# Shaping a minibinder against a Paracoccaceae phage tail protein

The starting design is a helical minibinder of 92 residues. Its target is a phage tail protein from Paracoccaceae, or possibly one domain of that protein.

Target sequence: MKRSLMRWALTLEGPVSVPDGAGGAIAGWQARGVVHASLEPLTGREALAGAAGVSRVPYRIIVAAAPEGAPSRPGPRDRFRHGTRVFEILAVSAVGAAGQFLECRAIEEVTV

Starting design: MELTPKEEYESLLSTLYNIAVQALYGILGIDYEDEDEISEEDIKRIRKIQAQLPKLAEEALKKYPDVLNEEVSEKAYDYMEKVVEKLIKENQ

Backbone model:
């Protein structure tokens, strides 16, 4: 059994507009579910240039494929959160012979 | 900002469904690394079982209504492994 490869409980967050109290709105995030995921940094691969004092670390994040349209199904405008760590999703593709998993390519920005 | 009651229900249900799918594939020993090892016959069987998971998620919601909490989600996972294993045996 390979359940241990999906040990990280991540909160999936989607973008929302949040009222700013002045009649407008600002971008915000809303939790849509918790997923158990494998979380693999892509070491020795494409390192993205970031602003001074910020490192951009690419990740391969694998989750079970929720049905199309489900709130806990990650999409390219979503992000994952684990505590203070945030992983911005750049791309999502189905993997596995039955399409039973989603591979989420993500970026974590780390202040150094 | 708080979810509406409908949004909260949908998020909780979707979280429990995701847990059920992960439990199904974990018990069957199927993961993303086994892409070429699953026959069409096995895929059909898996899809038949997977179609029953929404009902299990609804039932689990009664036990774990606060599943967006990480600690609760871990307990829900343990529960879901047991009920999904039973479902698999019932559908052999």
């Amino acid at each position: 059994m390979k359940r241990s490869l999906m040990r990280w409980a991540l909160t999936l967050e989607g973008p929302v507009s949040v009222p700013d109290g002045a009649g407008g709105a600002i971008a915000g995030w809303q939790a849509r579910g918790v997923v158990h995921a494998s979380l693999e940094p892509l070491t020795g691969r494409e390192a993205l240039a970031g602003a001074a004092g910020v490192s951009r670390v690419p990740y391969r994040i694998i989750v079970a494929a929720a049905p199309e349209g489900a709130p806990s199904r990650p999409g390219p405008r979503d992000r994952f959160r684990h505590g203070t760590r945030v992983f911005e999703i750049l791309a999502v593709s189905a993997v596995g012979a039955a399409g039973q998993f989603l591979e989420c390519r993500a970026i974590e920005e780390v202040t150094v | 900002m708080e979810l509406t009651p409908k949004e909260e229900y949908e998020s909780l249900l979707s979280t429990l469904y995701n847990i059920a799918v992960q439990a199904l594939y974990g018990i069957l020993g199927i993961d993303y690394e086994d892409e070429d090892e699953i026959s069409e016959e096995d895929i059909k069987r898996i899809r038949k079982i997977q179609a029953q998971l929404p009902k299990l998620a609804e039932e689990a919601l009664k036990k774990y209504p606060d599943v967006l909490n990480e600690e609760v989600s871990e307990k829900a996972y343990d529960y879901m492994e047991k009920v999904v294993e039973k479902l698999i045996k019932e559908n052999q």

All structures and binding effects here are model predictions, and experiments could show something different.

The binder's helix 1 runs across the target, with S11, T15 and Q22 along the strand carrying target R32, V34 and H36. Binder S14 and Y17 meet the target loop that includes P67, P71 and S72. Beyond the helix, binder Y32 rests against target R60, I62 and F101. Helix 3 supplies a second surface, with E70 on target A9 and both S73 and Y77 beside target H36.

Each design below makes one replacement in the parent, meaning the best design up to that point, and is compared with it.

## The binder's loops and the early turns of helix 1

I30V leaves predicted binding essentially unchanged. This loop isoleucine only grazes target Q100 and F101, and valine, one carbon smaller, still brushes Q100. New contacts appear elsewhere, from binder E10, Y17 and R47 to target P71, A66 and A98 respectively, but bring no net benefit. The starting design remains the parent.

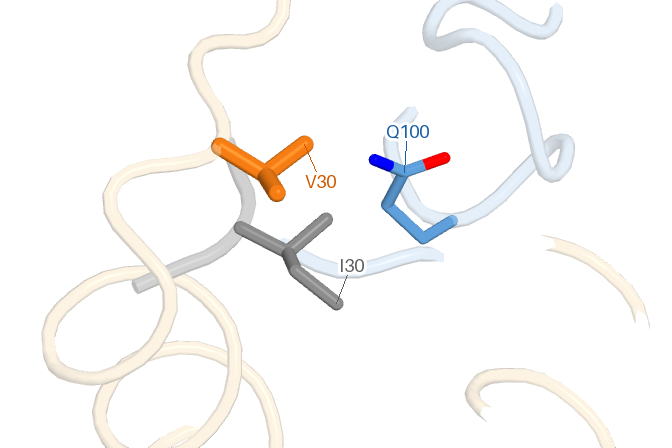
I30V beside target Q100, with the old side chain in gray, the new one in orange and target residues in blue. These views use one predicted model apiece and draw its polar contacts as dashes; the discussion ignores those that don't recur across predictions.

Next door, D31S performs about as well as the parent in silico. The aspartate makes only glancing contact with target Q100 and F101, so it may have little to lose. The serine design cannot be placed on the target with confidence, however, which leaves its contacts unknown. It is not kept.

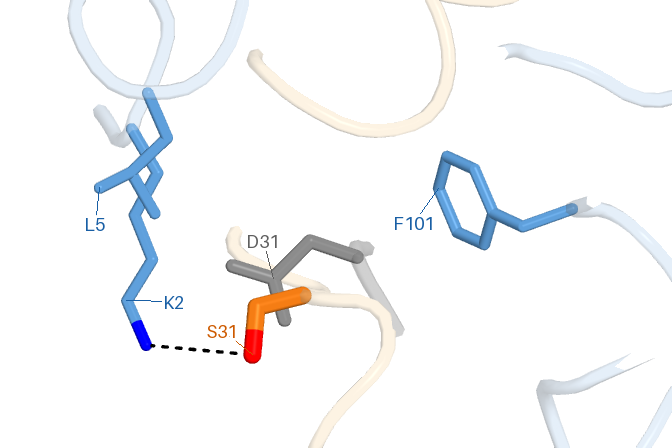
D31S with target K2, L5 and F101.

L68F is also neutral in the prediction. Leucine, in the loop before helix 3, lies against target G33, while the larger phenylalanine spreads over R32, G33 and V34. There is evidently room for a ring, but covering more of this strand does not by itself improve the design, and leucine stays.

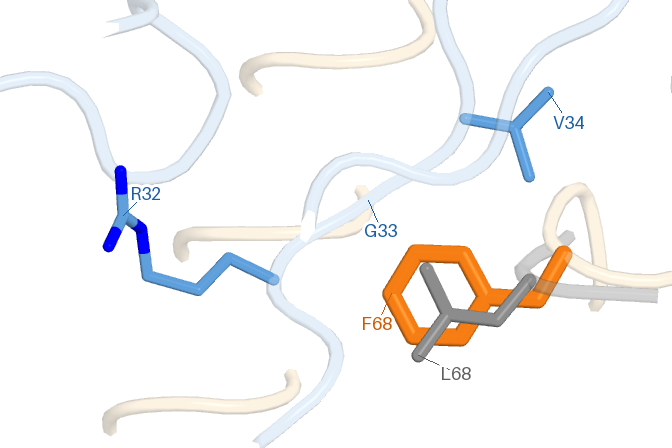
L68F with target R32, G33 and V34.

In helix 1, S14I gives a predicted loss. The serine nestles against target P71 and hydrogen bonds with both the side chain and the backbone of target S72. Isoleucine has no hydroxyl and adds branched bulk, which probably suits this close polar fit poorly. That explanation rests on the parent's contacts, since the new design has no reliable placement.

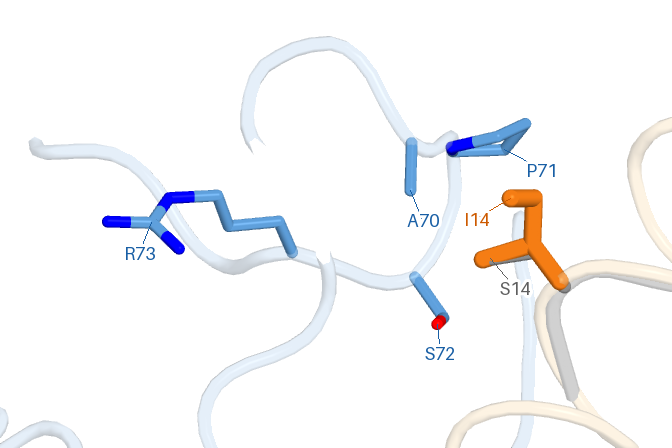
S14I overlaid on the parent's pose, with target A70, P71, S72 and R73.

Y32M produces neither a predicted gain nor a loss. Tyrosine lies against target R60, I62 and F101. Methionine gives up R60, keeps the other two and reaches target V95. A flexible nonpolar chain seems able to stand in for the ring on this largely hydrophobic patch, though with no advantage to carry forward.

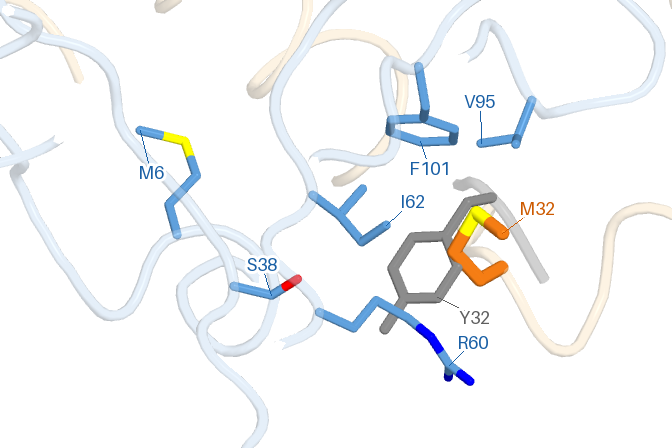
Y32M with target M6, S38, R60, I62, V95 and F101.

Y32L likewise matches the parent in silico. Leucine contacts target V95 and F101, leaving both R60 and I62 behind. Tyrosine is retained, but these two designs suggest that neither its ring nor its hydroxyl is essential. Target F101 is the partner that all three side chains share.

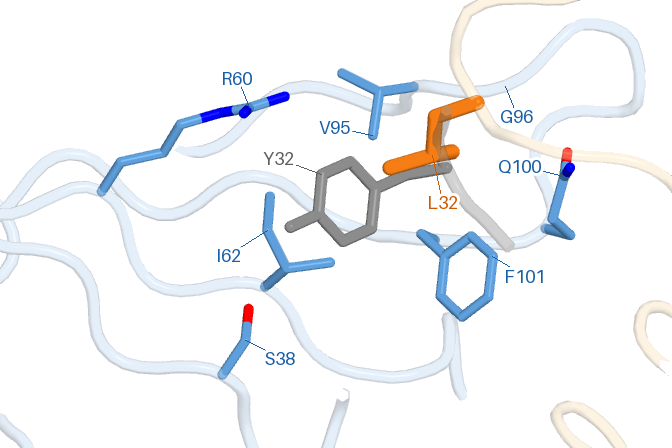
Y32L with target S38, R60, I62, V95, G96, Q100 and F101.

Back on helix 1, S11F underperforms in silico. The small serine sits against target R32. Although aromatic rings can stack favorably with arginine, they need space to do so, and phenylalanine may crowd the helix against the strand. The design's position on the target is too uncertain to confirm this, and serine stays.

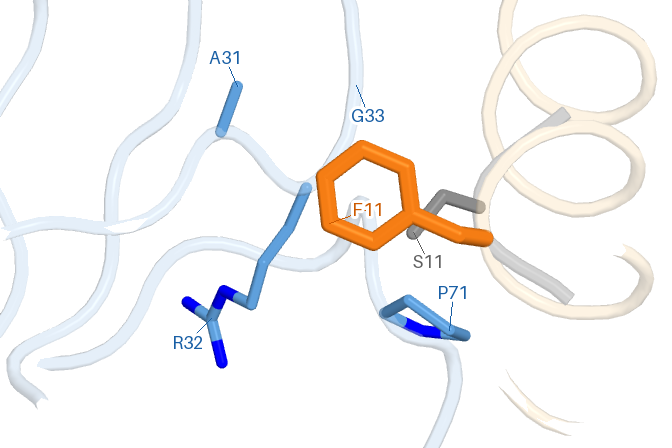
S11F overlaid on the parent's pose, with target A31, R32, G33 and P71.

## Along helix 1 and into the following loop

A23H brings a large predicted gain. The alanine has no consistent contact with the target, and histidine only brushes target R3. Elsewhere, binder I30 settles against target Q100, while binder V21 loses its contact with target A64. These modest changes do not explain so large an effect, although the bigger side chain might alter how the helix is seated. This design becomes the parent.

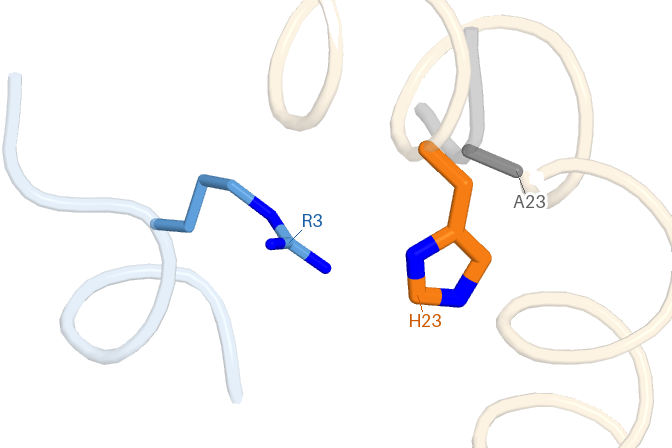
A23H beside target R3.

With H23 in place, T15A causes a large predicted loss. Threonine does two jobs in the parent, hydrogen bonding to the backbone of target V34 and fitting closely against that residue. Alanine lacks both the hydroxyl and the branching methyl, and the design no longer has a well-defined placement. Either feature could matter, since this replacement removes them together. T15 is retained.

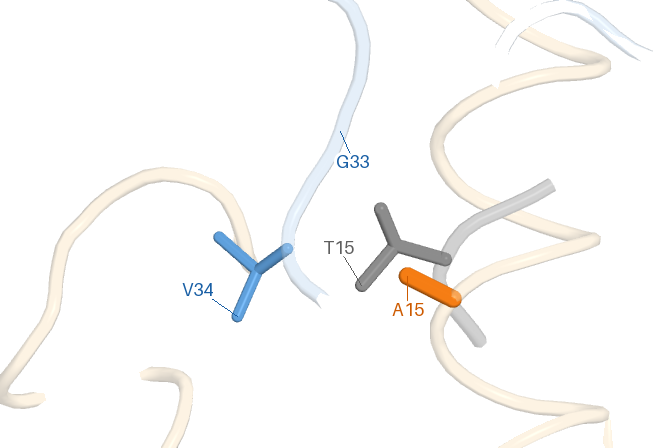
T15A with target G33 and V34.

Q22R underperforms the parent in silico. Glutamine lies against target M6 and H36, whereas the longer, positively charged arginine leaves them and hydrogen bonds to the backbone of target R3. Binder N18 also loses its hydrogen bond to the backbone of target A64, and binder E33 loses its salt bridge with target R60. The new bond apparently cannot make up for what is disturbed, so glutamine stays.

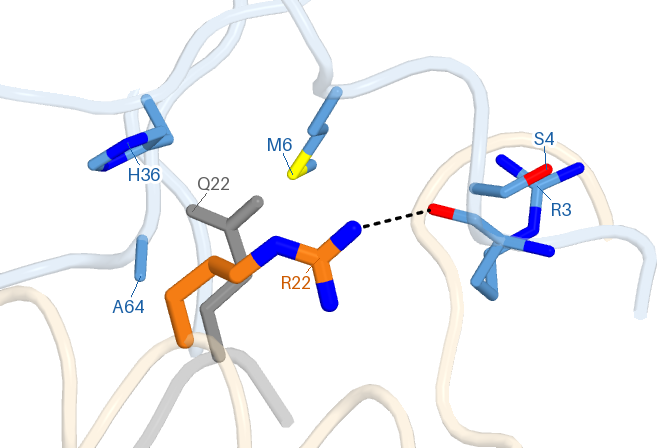
Q22R with target R3, S4, M6, H36 and A64.

A predicted loss also follows E33I, in the loop after helix 1. Glutamate pairs its negative charge with target R60, but isoleucine cannot form a salt bridge and finds no lasting contact in its place. The hydrogen bond from binder N18 to target A64 disappears here too, so the cost may extend beyond the missing charge. The parent is unchanged.

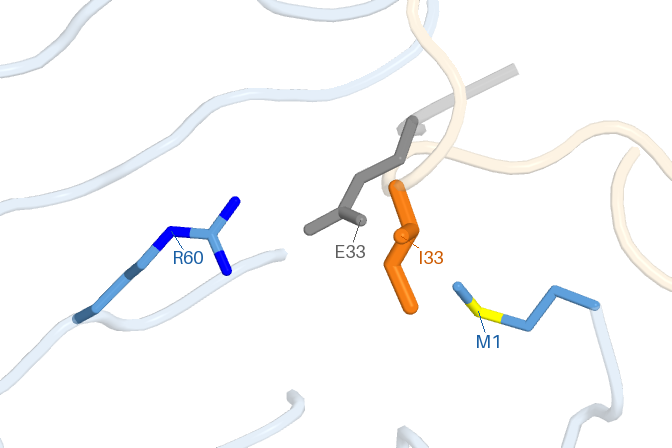
E33I with target M1 and R60.

## The N-terminus and helix 3

M1G outperforms the parent in silico. The binder's first methionine only skims target V16, S17, V18 and Q30. Glycine instead uses its backbone to hydrogen bond with Q30, and farther away binder Y77 gains contact with target R3. Removing a loosely engaged side chain may let the end of the chain approach more closely. The parent now carries M1G + A23H.

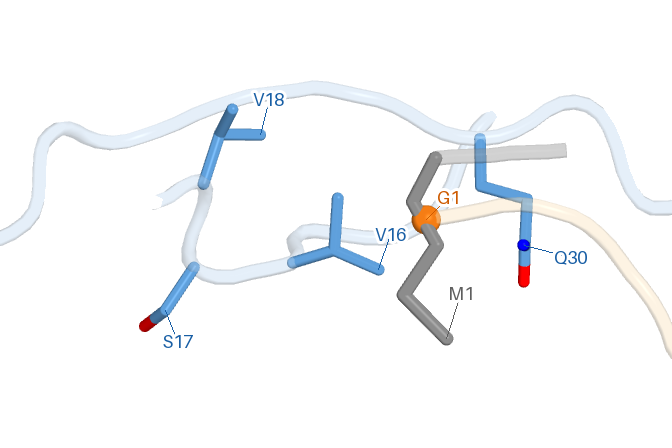
M1G with target V16, S17, V18 and Q30.

In helix 3, E70I adds a predicted gain. In the current parent, the glutamate makes only slight contact with target H82. Isoleucine fits against target A9, L10 and V34, a nonpolar patch that plausibly suits a branched hydrocarbon better than a charged group. Binder Q22 also gains a hydrogen bond to the backbone of target H36, while the contact between binder Y77 and target R3 is lost. The replacement is carried forward, giving M1G + A23H + E70I.

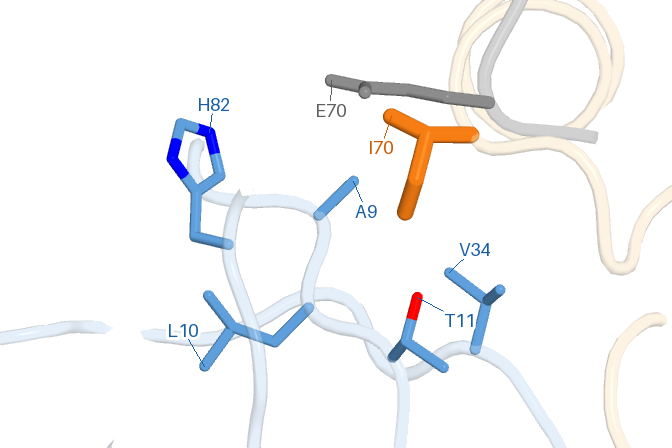
E70I with target A9, L10, T11, V34 and H82.

## Contacts around target F101 and the Q30–H36 strand

Y32P results in a predicted loss. Tyrosine contacts target I62 and F101 in this parent, and proline keeps only F101. Leucine also lacked the I62 contact, without penalty in the starting background, so proline's short reach or constrained backbone is a likelier cause.

The effects extend well beyond the loop. Binder S14 loses its contact with target P71 and the backbone-involving hydrogen bonds it makes with target S72. New contacts from binder L3, E10 and N18 to target R32, P71 and A64 respectively do not compensate, and tyrosine stays.

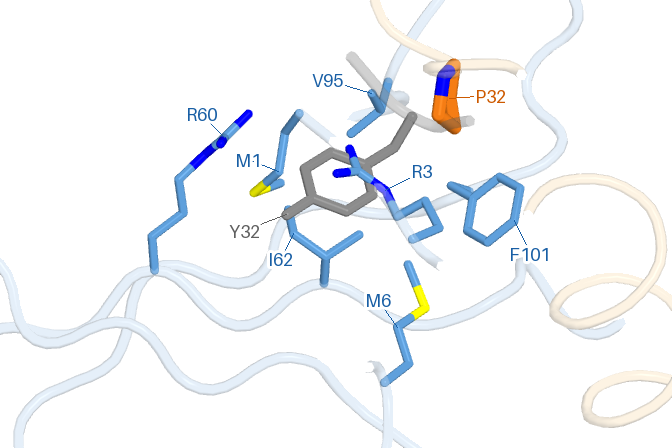
Y32P with target M1, R3, M6, R60, I62, V95 and F101.

E37L makes no appreciable difference in silico. This loop glutamate only just reaches target A97, and leucine makes no persistent contact, although binder N18 comes to rest against target A64. Unlike the isoleucine at position 70, this hydrophobic side chain seems to have no surface to settle on. It is not adopted.

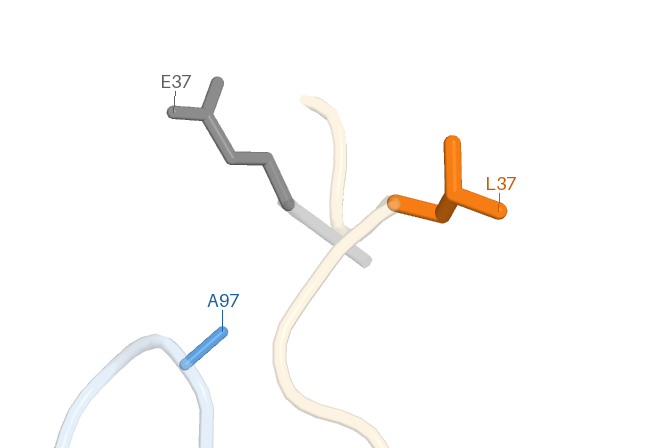
E37L beside target A97.

T15Y underperforms by a wide margin in silico. Tyrosine has a hydroxyl, but holds it at the far end of a bulky ring, where it is unlikely to reproduce threonine's hydrogen bond to the backbone of target V34. The design cannot be reliably positioned. With both a smaller and a larger residue faring badly, the site appears to need a compact side chain with a polar group close to the helix. Threonine stays.

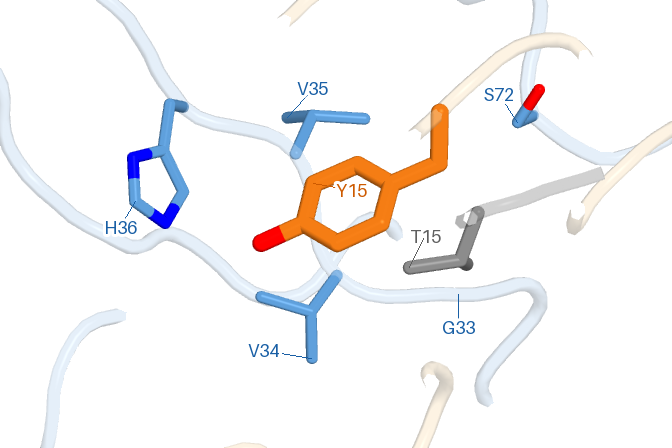
T15Y with target G33, V34, V35, H36 and S72.

Near the N-terminus, L3S is level with the parent in predicted binding. Leucine leans on target Q30, which the shorter serine scarcely reaches. Weakening this peripheral contact has no clear cost, suggesting that it contributes little. The parent is kept.

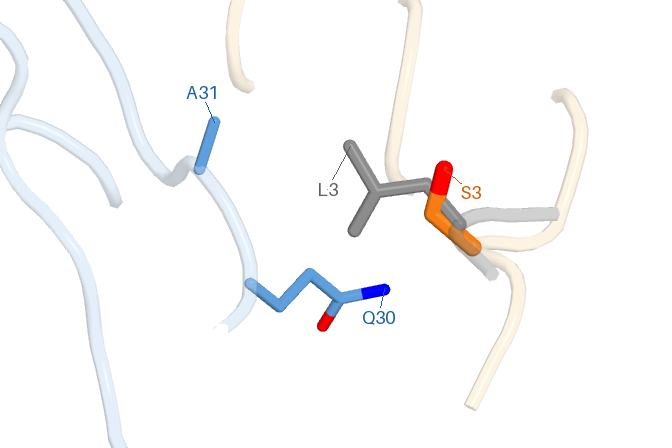
L3S with target Q30 and A31.

## The resulting complex

The best design overall is M1G + A23H + E70I. It shows a large predicted gain over the starting design, and its interface is modelled with confidence.

Final design: GELTPKEEYESLLSTLYNIAVQHLYGILGIDYEDEDEISEEDIKRIRKIQAQLPKLAEEALKKYPDVLNIEVSEKAYDYMEKVVEKLIKENQ

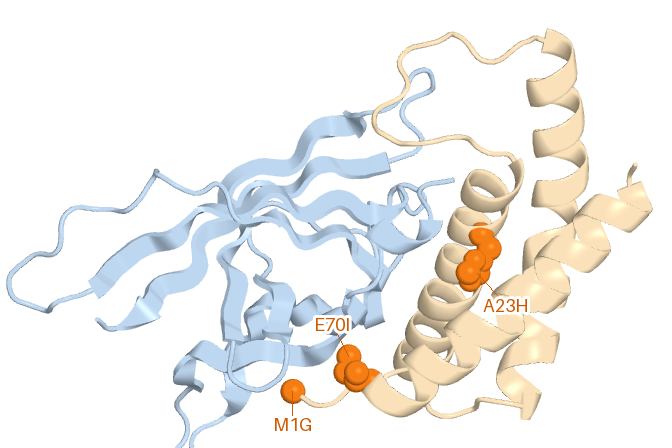
The whole final complex, with the target in pale blue, the binder in pale orange and the side chains that differ from the start as orange spheres.

## What the target favors

The predictions favor small, closely fitting polar residues along the binder's helix 1. T15, bonded to the backbone of target V34, is the most sensitive position tested. S14 bonds with target S72, and in the final complex S11 bonds with the backbone of target R32. Bulky replacements are disfavored at all three positions, as is trimming T15 to alanine. Farther along, glutamine is preferred to arginine at position 22, beside target M6 and H36. Histidine is strongly favored over alanine at position 23, for reasons the contacts leave open.

Hydrophobic side chains are favored where a nonpolar surface lies within reach. Binder I70 covers target A9, L10 and V34, while position 32 accepts tyrosine, methionine or leucine against target F101 but fares worse with proline.

At the rim, the predictions favor glycine at binder position 1, bonded to target Q30, and glutamate over isoleucine at position 33. That glutamate pairs with target R60 in an earlier parent and K2 in the final complex, so it may suit a positively charged neighborhood more than one fixed partner. The replacements tried at binder positions 3, 30, 31, 37 and 68 make little difference. Overall, the predictions favor preserving the close hydrogen bonds of helix 1 and adding nonpolar bulk only where the target has a matching surface.